Editing a minibinder against RlpA

The target was the bacterial probable endolytic peptidoglycan transglycosylase RlpA.

Target sequence: MLQRPSDIAAPIETPAQPTTKNTPATPAKLPQTGQASWYGAQHQGKQTASGTIYDQAGLTAAHPSLPFGSRVKVTNLANGKSVEVEITDRGPFAENRIIDLSQAAAKALDMIDSGTATVRLELPSGQ

Starting binder sequence: QFDEKMVNSALINPDNVKGFKKYLKKQLKKAKSKKEKAKIKRVMKKFKKEAKKEYPKLYKKYIKR

The two are predicted to dock like this:
Amino acid sequence: MLQRPSDIAAPIETPAQPTTKNTPATPAKLPQTGQASWYGAQHQGKQTASGTIYDQAGLTAAHPSLPFGSRVKVTNLANGKSVEVEITDRGPFAENRIIDLSQAAAKALDMIDSGTATVRLELPSGQ
Amino acid sequence: QFDEKMVNSALINPDNVKGFKKYLKKQLKKAKSKKEKAKIKRVMKKFKKEAKKEYPKLYKKYIKR
């Protein structure tokens, strides 16, 4: 019979939405629509711009400006499939592409065969 | 943030290679400090070296001067 009452200690602390002031809420203008591609296999094991090692099995992506560590929902507009990725790298640096996906993320979107897809980037709906 | 590790990102595919020099030139114009400008120039120098080795046709067409 006890414990639920943190209220008795009177800590009307917010129930922990982790809004950190260090993580910008997306000054990079999400939602964003544009072309996605994915990493060539020769990049397996190479260091990304954030200092992590690219692993084709991880759910990661390169974005030109979103903070490293950002989580982004990526939807393939041709088939409606979505995947959540972590931004670990910079790029793409081509004018018509907005994101380069890991192989695993591209596979989850069924875009391996096409090589590219039109995608929508948005904050994860877990909010 | 400009770091020589970005060169690997630029070499992911041919479209990145074609556009990276132009991207860095834009960033150099925006840079406000000597430190940031120096970092961008180091990235450009490393990129040209690696692109010459890995993408010699694209290097000649898009990157070489």
């Amino acid at each position: 019979m006890l414990q639920r009452p943190s209220d008795i200690a009177a800590p009307i602390e917010t129930p922990a939405q982790p809004t950190t002031k260090n993580t910008p809420a997306t000054p990079a203008k999400l939602p964003q629509t544009g072309q996605a591609s994915w990493y060539g296999a020769q990049h397996q094991g190479k260091q990304t711009a954030s200092g992590t090692i690219y692993d084709q099995a991880g759910l990661t992506a390169a974005h030109p400006s979103l903070p490293f560590g950002s989580r982004v929902k990526v939807t393939n507009l041709a088939n409606g499939k979505s995947v959540e990725v972590e931004i670990t790298d910079r790029g793409p640096f081509a004018e018509n592409r907005i994101i380069d996906l890991s192989q695993a993320a591209a596979k989850a979107l069924d875009m391996i065969d096409s090589g590219t897809a039109t995608v929508r980037l948005e904050l994860p709906s877990g909010q | 943030q400009f770091d020589e590790k970005m060169v690997n990102s630029a070499l992911i595919n041919p479209d990145n290679v074609k556009g990276f020099k132009k991207y860095l030139k834009k960033q150099l114009k925006k840079a406000k400090s000597k430190k940031e400008k120096a970092k961008i120039k180091r990235v450009m120098k490393k990129f040209k070296k690696e692109a010459k080795k890995e993408y010699p046709k694209l290097y000649k067409k898009y990157i070489k001067r």

All the structures and binding outcomes described here were computed, and none was measured.

The first round tried I12Y/N16S/F20Y/K22E. Binder Ile12 lay against target Tyr39 and His43, while Asn16 hydrogen bonded to the target's Arg97, Asp100 and Phe93 backbone. Binder Phe20 rested on that same Phe93, and Lys22 paired with target Glu95. The predicted effect on binding was unfavorable. The variant could not be placed reliably, so there were no contacts to explain the loss.

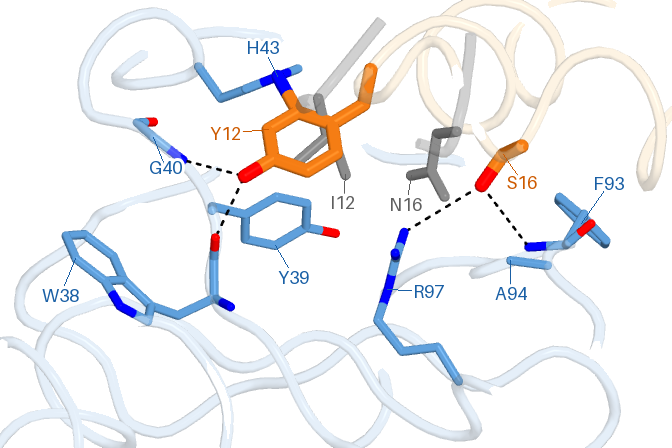
I12Y and N16S near target Tyr39, His43, Phe93 and Arg97, with old side chains gray, new ones orange and target residues blue. These views use one predicted model apiece and draw its polar contacts as dashes; the text goes by what most predictions agree on, which may be fewer bonds.

Round two tried N8I/L11G/D15P. Binder Asn8 hydrogen bonded to the backbone of target Gln47, Leu11 had no stable partner, and Asp15 grazed target Phe93, Ala94 and Arg97. These edits yielded a looser predicted binder, with no well-defined binding mode. Isoleucine cannot make a side-chain hydrogen bond and glycine tends to weaken helices, so either may have contributed.

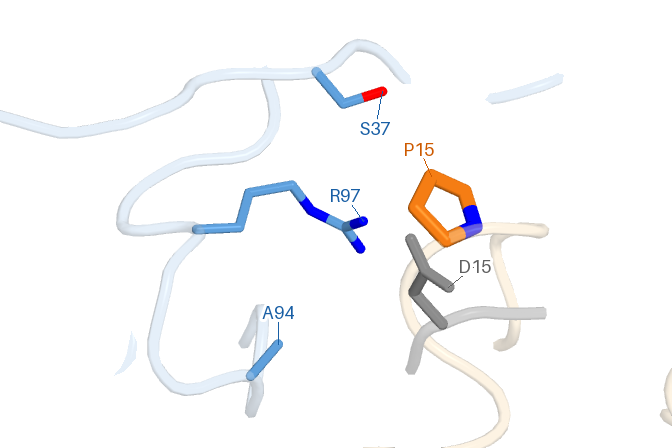
D15P near target Ser37, Ala94 and Arg97.

Round three tried K5N/M6Y/N13H. In the binder's first helix, Lys5 lay on target Gln47 and Ala49, and Met6 on target Arg90 and Phe93. Asn13, in the following loop, hydrogen bonded to target Arg97. The change increased predicted affinity, and this variant became the current lead. Binder Asn5 kept touching Gln47 and bonded to the backbone of target Thr48, Tyr6 sat on target Ala49 and Arg90, and His13 leaned on Arg97. Flat rings pack well against arginine, which may have helped, though no edit was tested alone.

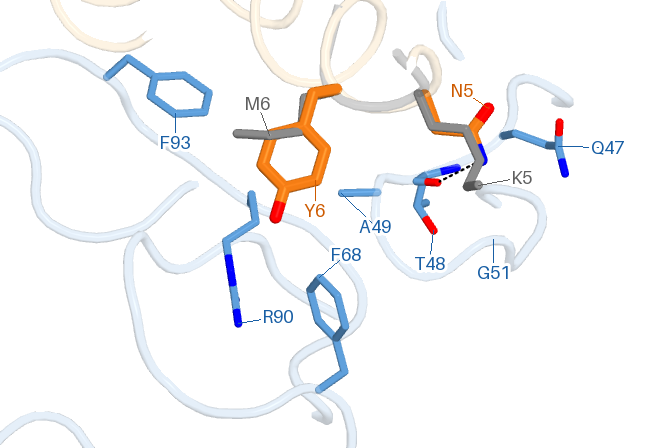
K5N and M6Y near target Gln47, Thr48, Ala49, Arg90 and Phe93.

Round four tried N16D in the binder's second helix, where asparagine touched target Pro92 and Phe93 and hydrogen bonded to Arg97 and the Phe93 backbone. Relative to the current lead, it raised modelled affinity and was kept. Asp16 formed a salt bridge with target Arg97 and bonded to the backbones of target Phe93 and Ala94. These gains apparently outweighed the nearby negative charge of target Asp100 and the loss of binder Asn5's bond to Thr48.

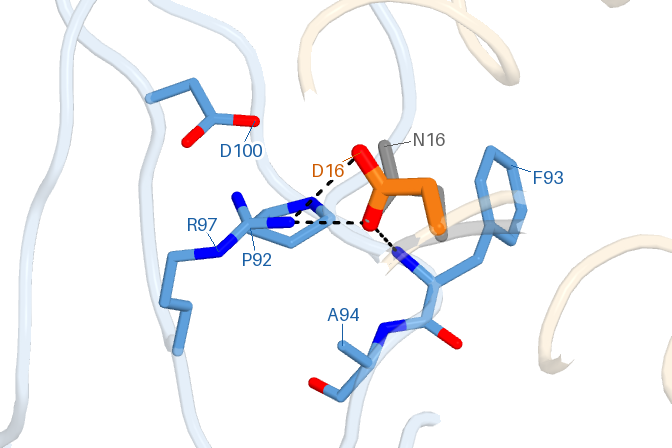
N16D among target Pro92, Phe93, Ala94, Arg97 and Asp100.

Round five tried I12D in the binder's first helix, replacing a side chain that lay against target Tyr39, His43 and Asp100. Its computed effect on binding was strongly unfavorable, and it was dropped. Asp12 still touched both rings and hydrogen bonded to His43, but it sat close to target Asp89. In this pose, trading a hydrophobic contact for a carboxylate beside another acid was probably costly.

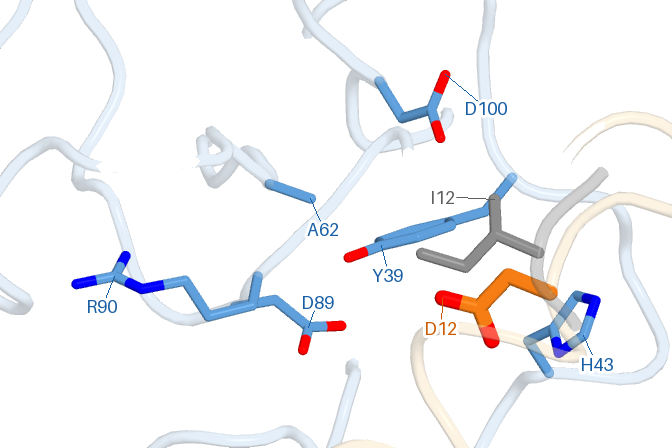
I12D near target Tyr39, His43, Asp89 and Asp100.

Round six tried N5L/F20Q/E54S. Binder Asn5 contacted target Gln47 and Ala49, Phe20 met target Phe93, and Glu54, in the third helix, paired with target Lys46. The result was a much looser predicted binder with no dependable placement. Losing the aromatic contact or the salt bridge could have mattered, but the edits could not be separated.

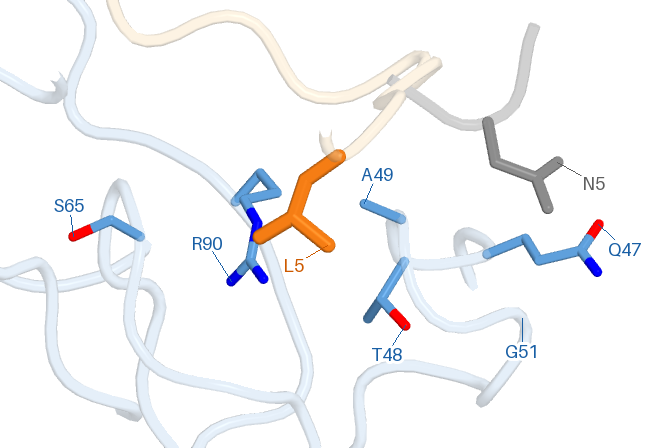
N5L near target Gln47, Thr48 and Ala49, with the variant laid onto the earlier pose.

Round seven tried H13F/D16N/Y23A/E54M. Binder His13 touched target Ser37 and Arg97, Tyr23 touched target Phe93, and Asp16 and Glu54 formed salt bridges with target Arg97 and Lys46 respectively. The change sharply decreased predicted affinity. Binder Phe13 spread onto target Trp38, Tyr39 and Asp100, and Met54 reached target His43. However, binder Ala23 lost contact and Asn16 held Arg97 only by hydrogen bonding. The broader packing, even with a new pairing of binder Asp15 and Arg97, seemingly failed to replace what was removed.

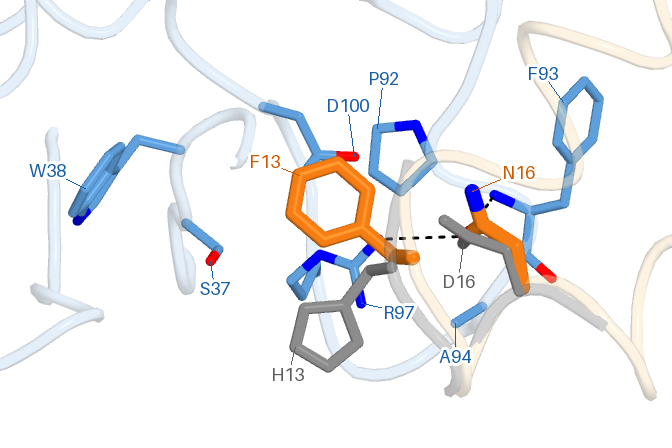
D16N and H13F near target Ser37, Trp38, Phe93 and Arg97.

Round eight tried Y6D/S9I/I12R/H13N. Binder Tyr6 lay on target Ala49 and Arg90, Ser9 hydrogen bonded to target Asp89, and Ile12 and His13 covered the target patch around Tyr39, His43 and Arg97. Against the current lead, expected affinity fell steeply, and no convincing pose emerged. Putting charges in place of the tyrosine and isoleucine may have spoiled their packing.

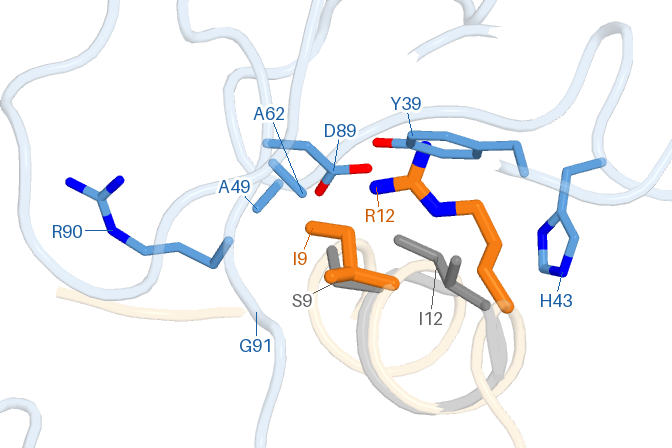
I12R and S9I near target Tyr39, His43 and Asp89, with the variant laid onto the earlier pose.

Round nine tried I12W/H13W/F20K/E54T. Binder Ile12 and His13 occupied that same patch, while Phe20 met target Phe93 and Glu54 paired with target Lys46. The predicted effect was strongly unfavorable, and the binder's position was uncertain. Adjacent tryptophans may have been too bulky, and lysine was probably a poor substitute for the ring against Phe93.

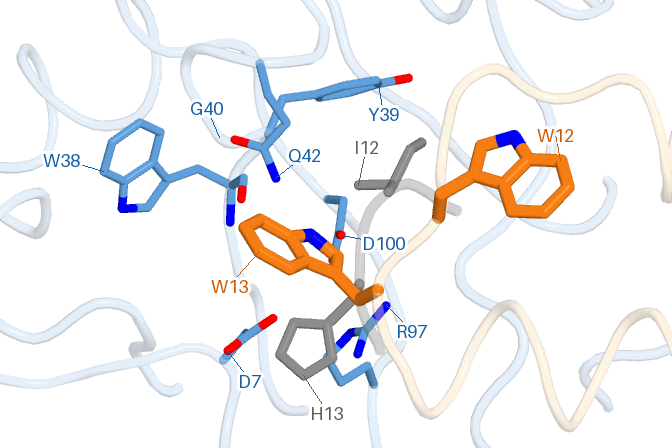
H13W and I12W near target Trp38, Tyr39, Arg97 and Asp100.

Round ten tried A10Y/D15E/D16E/F20H. Binder Ala10 and Phe20 both touched target Phe93, Asp15 skimmed the same loop, and Asp16 engaged its backbone and target Arg97. These edits yielded a far looser modelled binder that could not be positioned with confidence. Tyrosine may not have fitted the alanine's space, and glutamate, despite keeping the charge, may have been too long for Asp16's bonds.

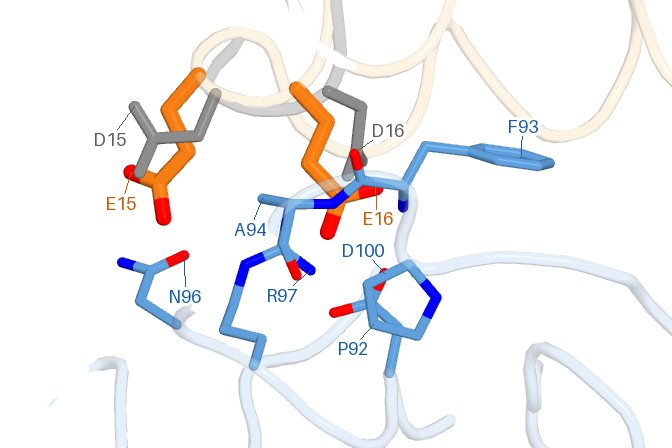
D16E and D15E near target Phe93, Ala94, Asn96 and Arg97, with the variant laid onto the earlier pose.

Round eleven tried F20Y alone, adding a hydroxyl to the binder ring that rested on target Phe93. It greatly decreased predicted affinity. Tyr20 still touched Phe93, although binder Asp16 lost its bond to target Ala94 and binder Asn8 left target Lys46. Those small shifts hardly explained so large a loss; one possibility is that a polar group was poorly tolerated in this hydrophobic contact.

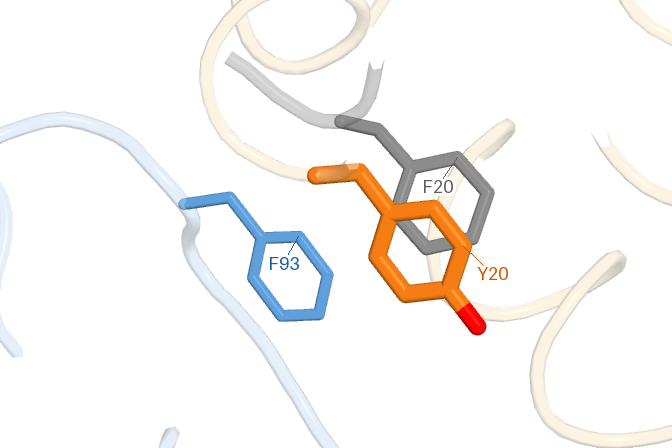
F20Y beside target Phe93.

Round twelve tried Y6E/H13E/D16Q. Binder Tyr6 lay on target Ala49 and Arg90, while His13 and Asp16 both engaged target Arg97. Compared with the current lead, computed affinity was much lower, with no trustworthy pose. Offering acids to the arginines apparently did not compensate for removing the rings and the existing salt bridge.

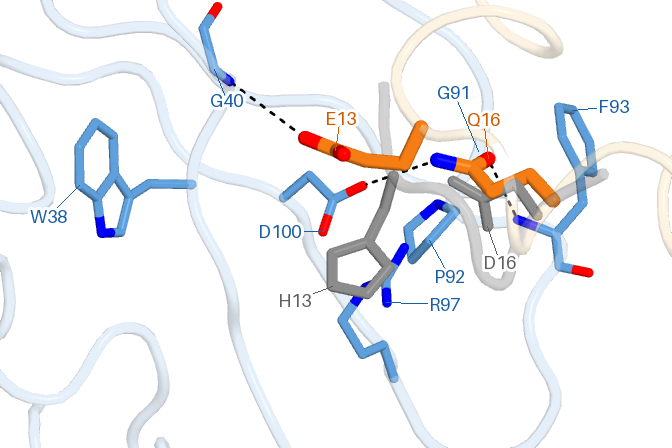
D16Q and H13E near target Trp38, Phe93, Arg97 and Asp100.

Round thirteen tried D3N/I12D/E54K. Binder Asp3, in the opening loop, had no stable partner, Ile12 lay on target Tyr39, His43 and Asp100, and Glu54 paired with target Lys46. The predicted effect on binding was strongly favorable, and all three edits entered the current lead.

The binder shifted on the target. Its Asp12 now formed a salt bridge with target Arg4 and bonded to the backbone of target Gly40, while still touching Tyr39 and His43. Binder Asn3 bonded to the backbone of target Ala49, and Lys54 only brushed target Gln42. Elsewhere in the binder, Asn5 regained target Thr48, Tyr6 reached target Phe93, and Ser9 let go of target Asp89. Since I12D alone had fared badly, its companions probably enabled a pose in which the carboxylate met an arginine and avoided Asp89.

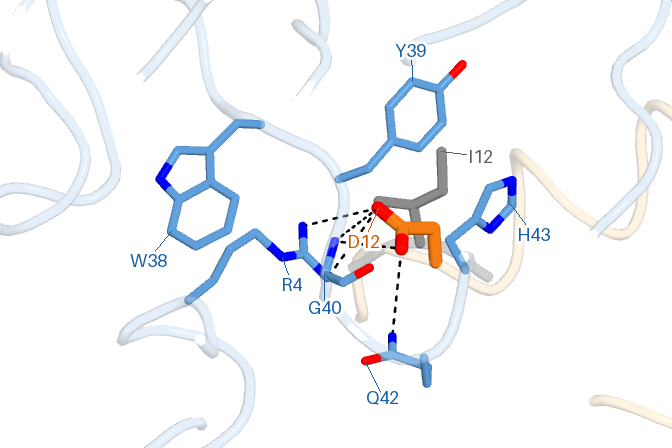
I12D near target Arg4, Tyr39, Gly40 and His43, with the earlier binder laid onto the variant's pose.

Round fourteen tried Q1D/K21Y/K39L/R65Q, all at binder positions without lasting target contact. The edits yielded a tighter predicted binder and were carried forward. Binder Asp1 touched target Phe68 and formed a salt bridge with target Arg90, while the others still lacked stable partners. That made Q1D the likeliest contributor, although it was not isolated.

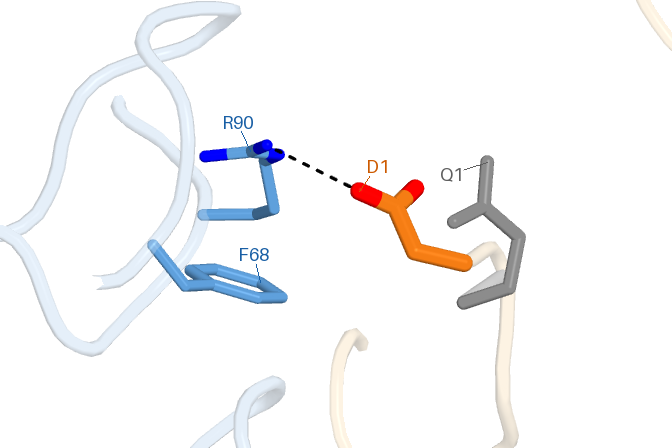
Q1D beside target Phe68 and Arg90.

Round fifteen tried N8D/D12I/H13N. Binder Asn8 touched target Lys46 and bonded to the Gln47 backbone, Asp12 engaged target Arg4, Tyr39, Gly40 and His43, and His13 leaned on target Arg97. The change markedly decreased modelled affinity. The pose moved again: binder Asp8 lost contact, Ile12 kept only Tyr39 and His43, and Asn13 stayed on Arg97. Binder Ser9 returned to target Asp89 and Tyr6 left target Phe93, suggesting that the arrangement from round thirteen had partly come undone.

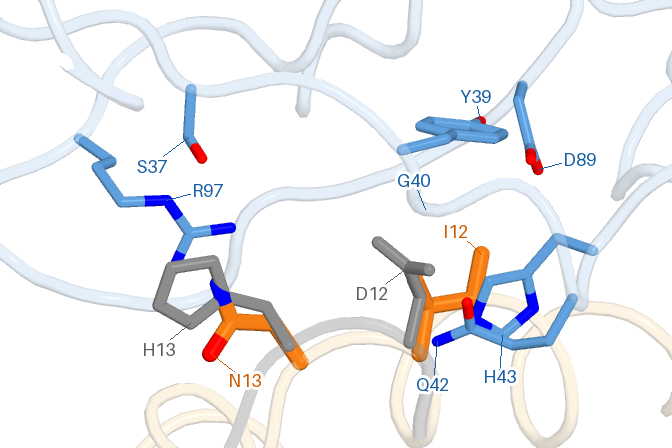
D12I and H13N near target Tyr39, Gly40, His43 and Arg97.

Round sixteen tried N8H/A10V/H13Q. Binder Asn8 contacted target Lys46 and Gln47, Ala10 met target Phe93, and His13 met target Arg97. With the current lead as the baseline, predicted affinity dropped heavily, and the complex was poorly defined. As with tyrosine earlier, a larger residue at binder position 10 may have crowded Phe93, but the other edits could equally have been responsible.

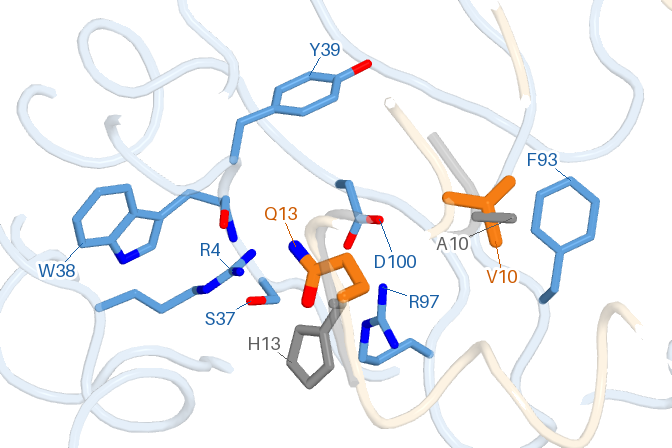
H13Q and A10V near target Tyr39, Phe93 and Arg97, with the variant laid onto the earlier pose.

Round seventeen tried D1E/N3K/D15G. Binder Asp1 engaged target Phe68 and Arg90, Asn3 bonded to the backbone of target Ala49, and Asp15 lightly touched target Ala94 and Arg97. The result was a much looser predicted binder without a reliable pose. Longer side chains may have disrupted the opening loop's contacts, or glycine may have weakened the second helix.

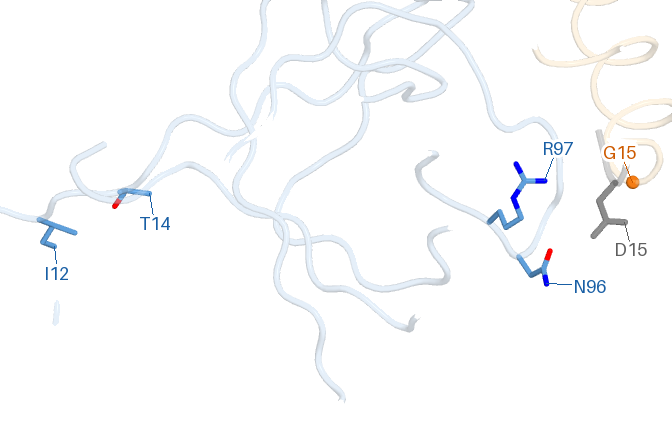
D15G near target Ile12, Thr14, Asn96 and Arg97.

The best design overall came from round fourteen, with a confidently modelled interface and far better predicted binding than the start. It carried Q1D/D3N/K5N/M6Y/I12D/N13H/N16D/K21Y/K39L/E54K/R65Q.

Final binder sequence: DFNENYVNSALDHPDDVKGFYKYLKKQLKKAKSKKEKALIKRVMKKFKKEAKKKYPKLYKKYIKQ

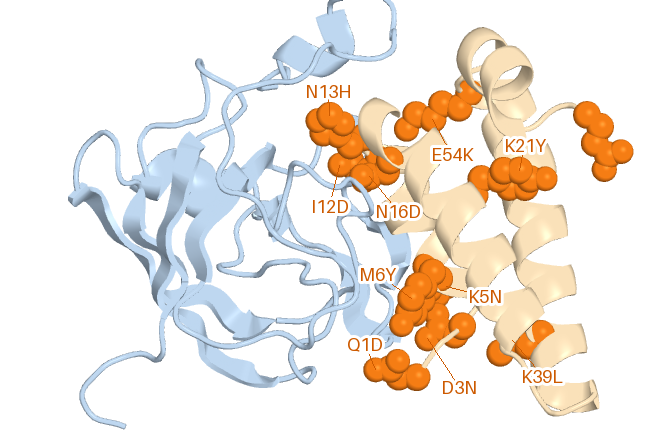
The whole final complex, with the target pale blue, the binder pale orange and side chains that differ from the start as orange spheres.

For this target, the predictions favored short acids placed against arginines: binder Asp1, Asp12 and Asp16 against target Arg90, Arg4 and Arg97 respectively. Only Asp16 showed a benefit by itself, and Asp12 was favored only in the shifted pose that came with Asn3 and Lys54. They also favored enclosing target Phe93 with a small Ala10 and aromatic Tyr6, Phe20 and Tyr23 from the binder. Binder asparagines at positions 3, 5 and 8 bonded to the target backbone from Gln47 to Ala49, Ser9 bonded to the backbone of target Arg90, and His13 lay on target Arg97. Binder Lys61 and Tyr62 engaged target Glu13 but were never varied.

The clearest things to avoid were a polar group at binder position 20, even a tyrosine hydroxyl, and an acid at position 12 when the pose left it beside target Asp89. More tentatively, since these edits came in groups, the predictions disfavored enlarging binder Ala10 or replacing its Tyr6, Asn8, His13 or Asp16.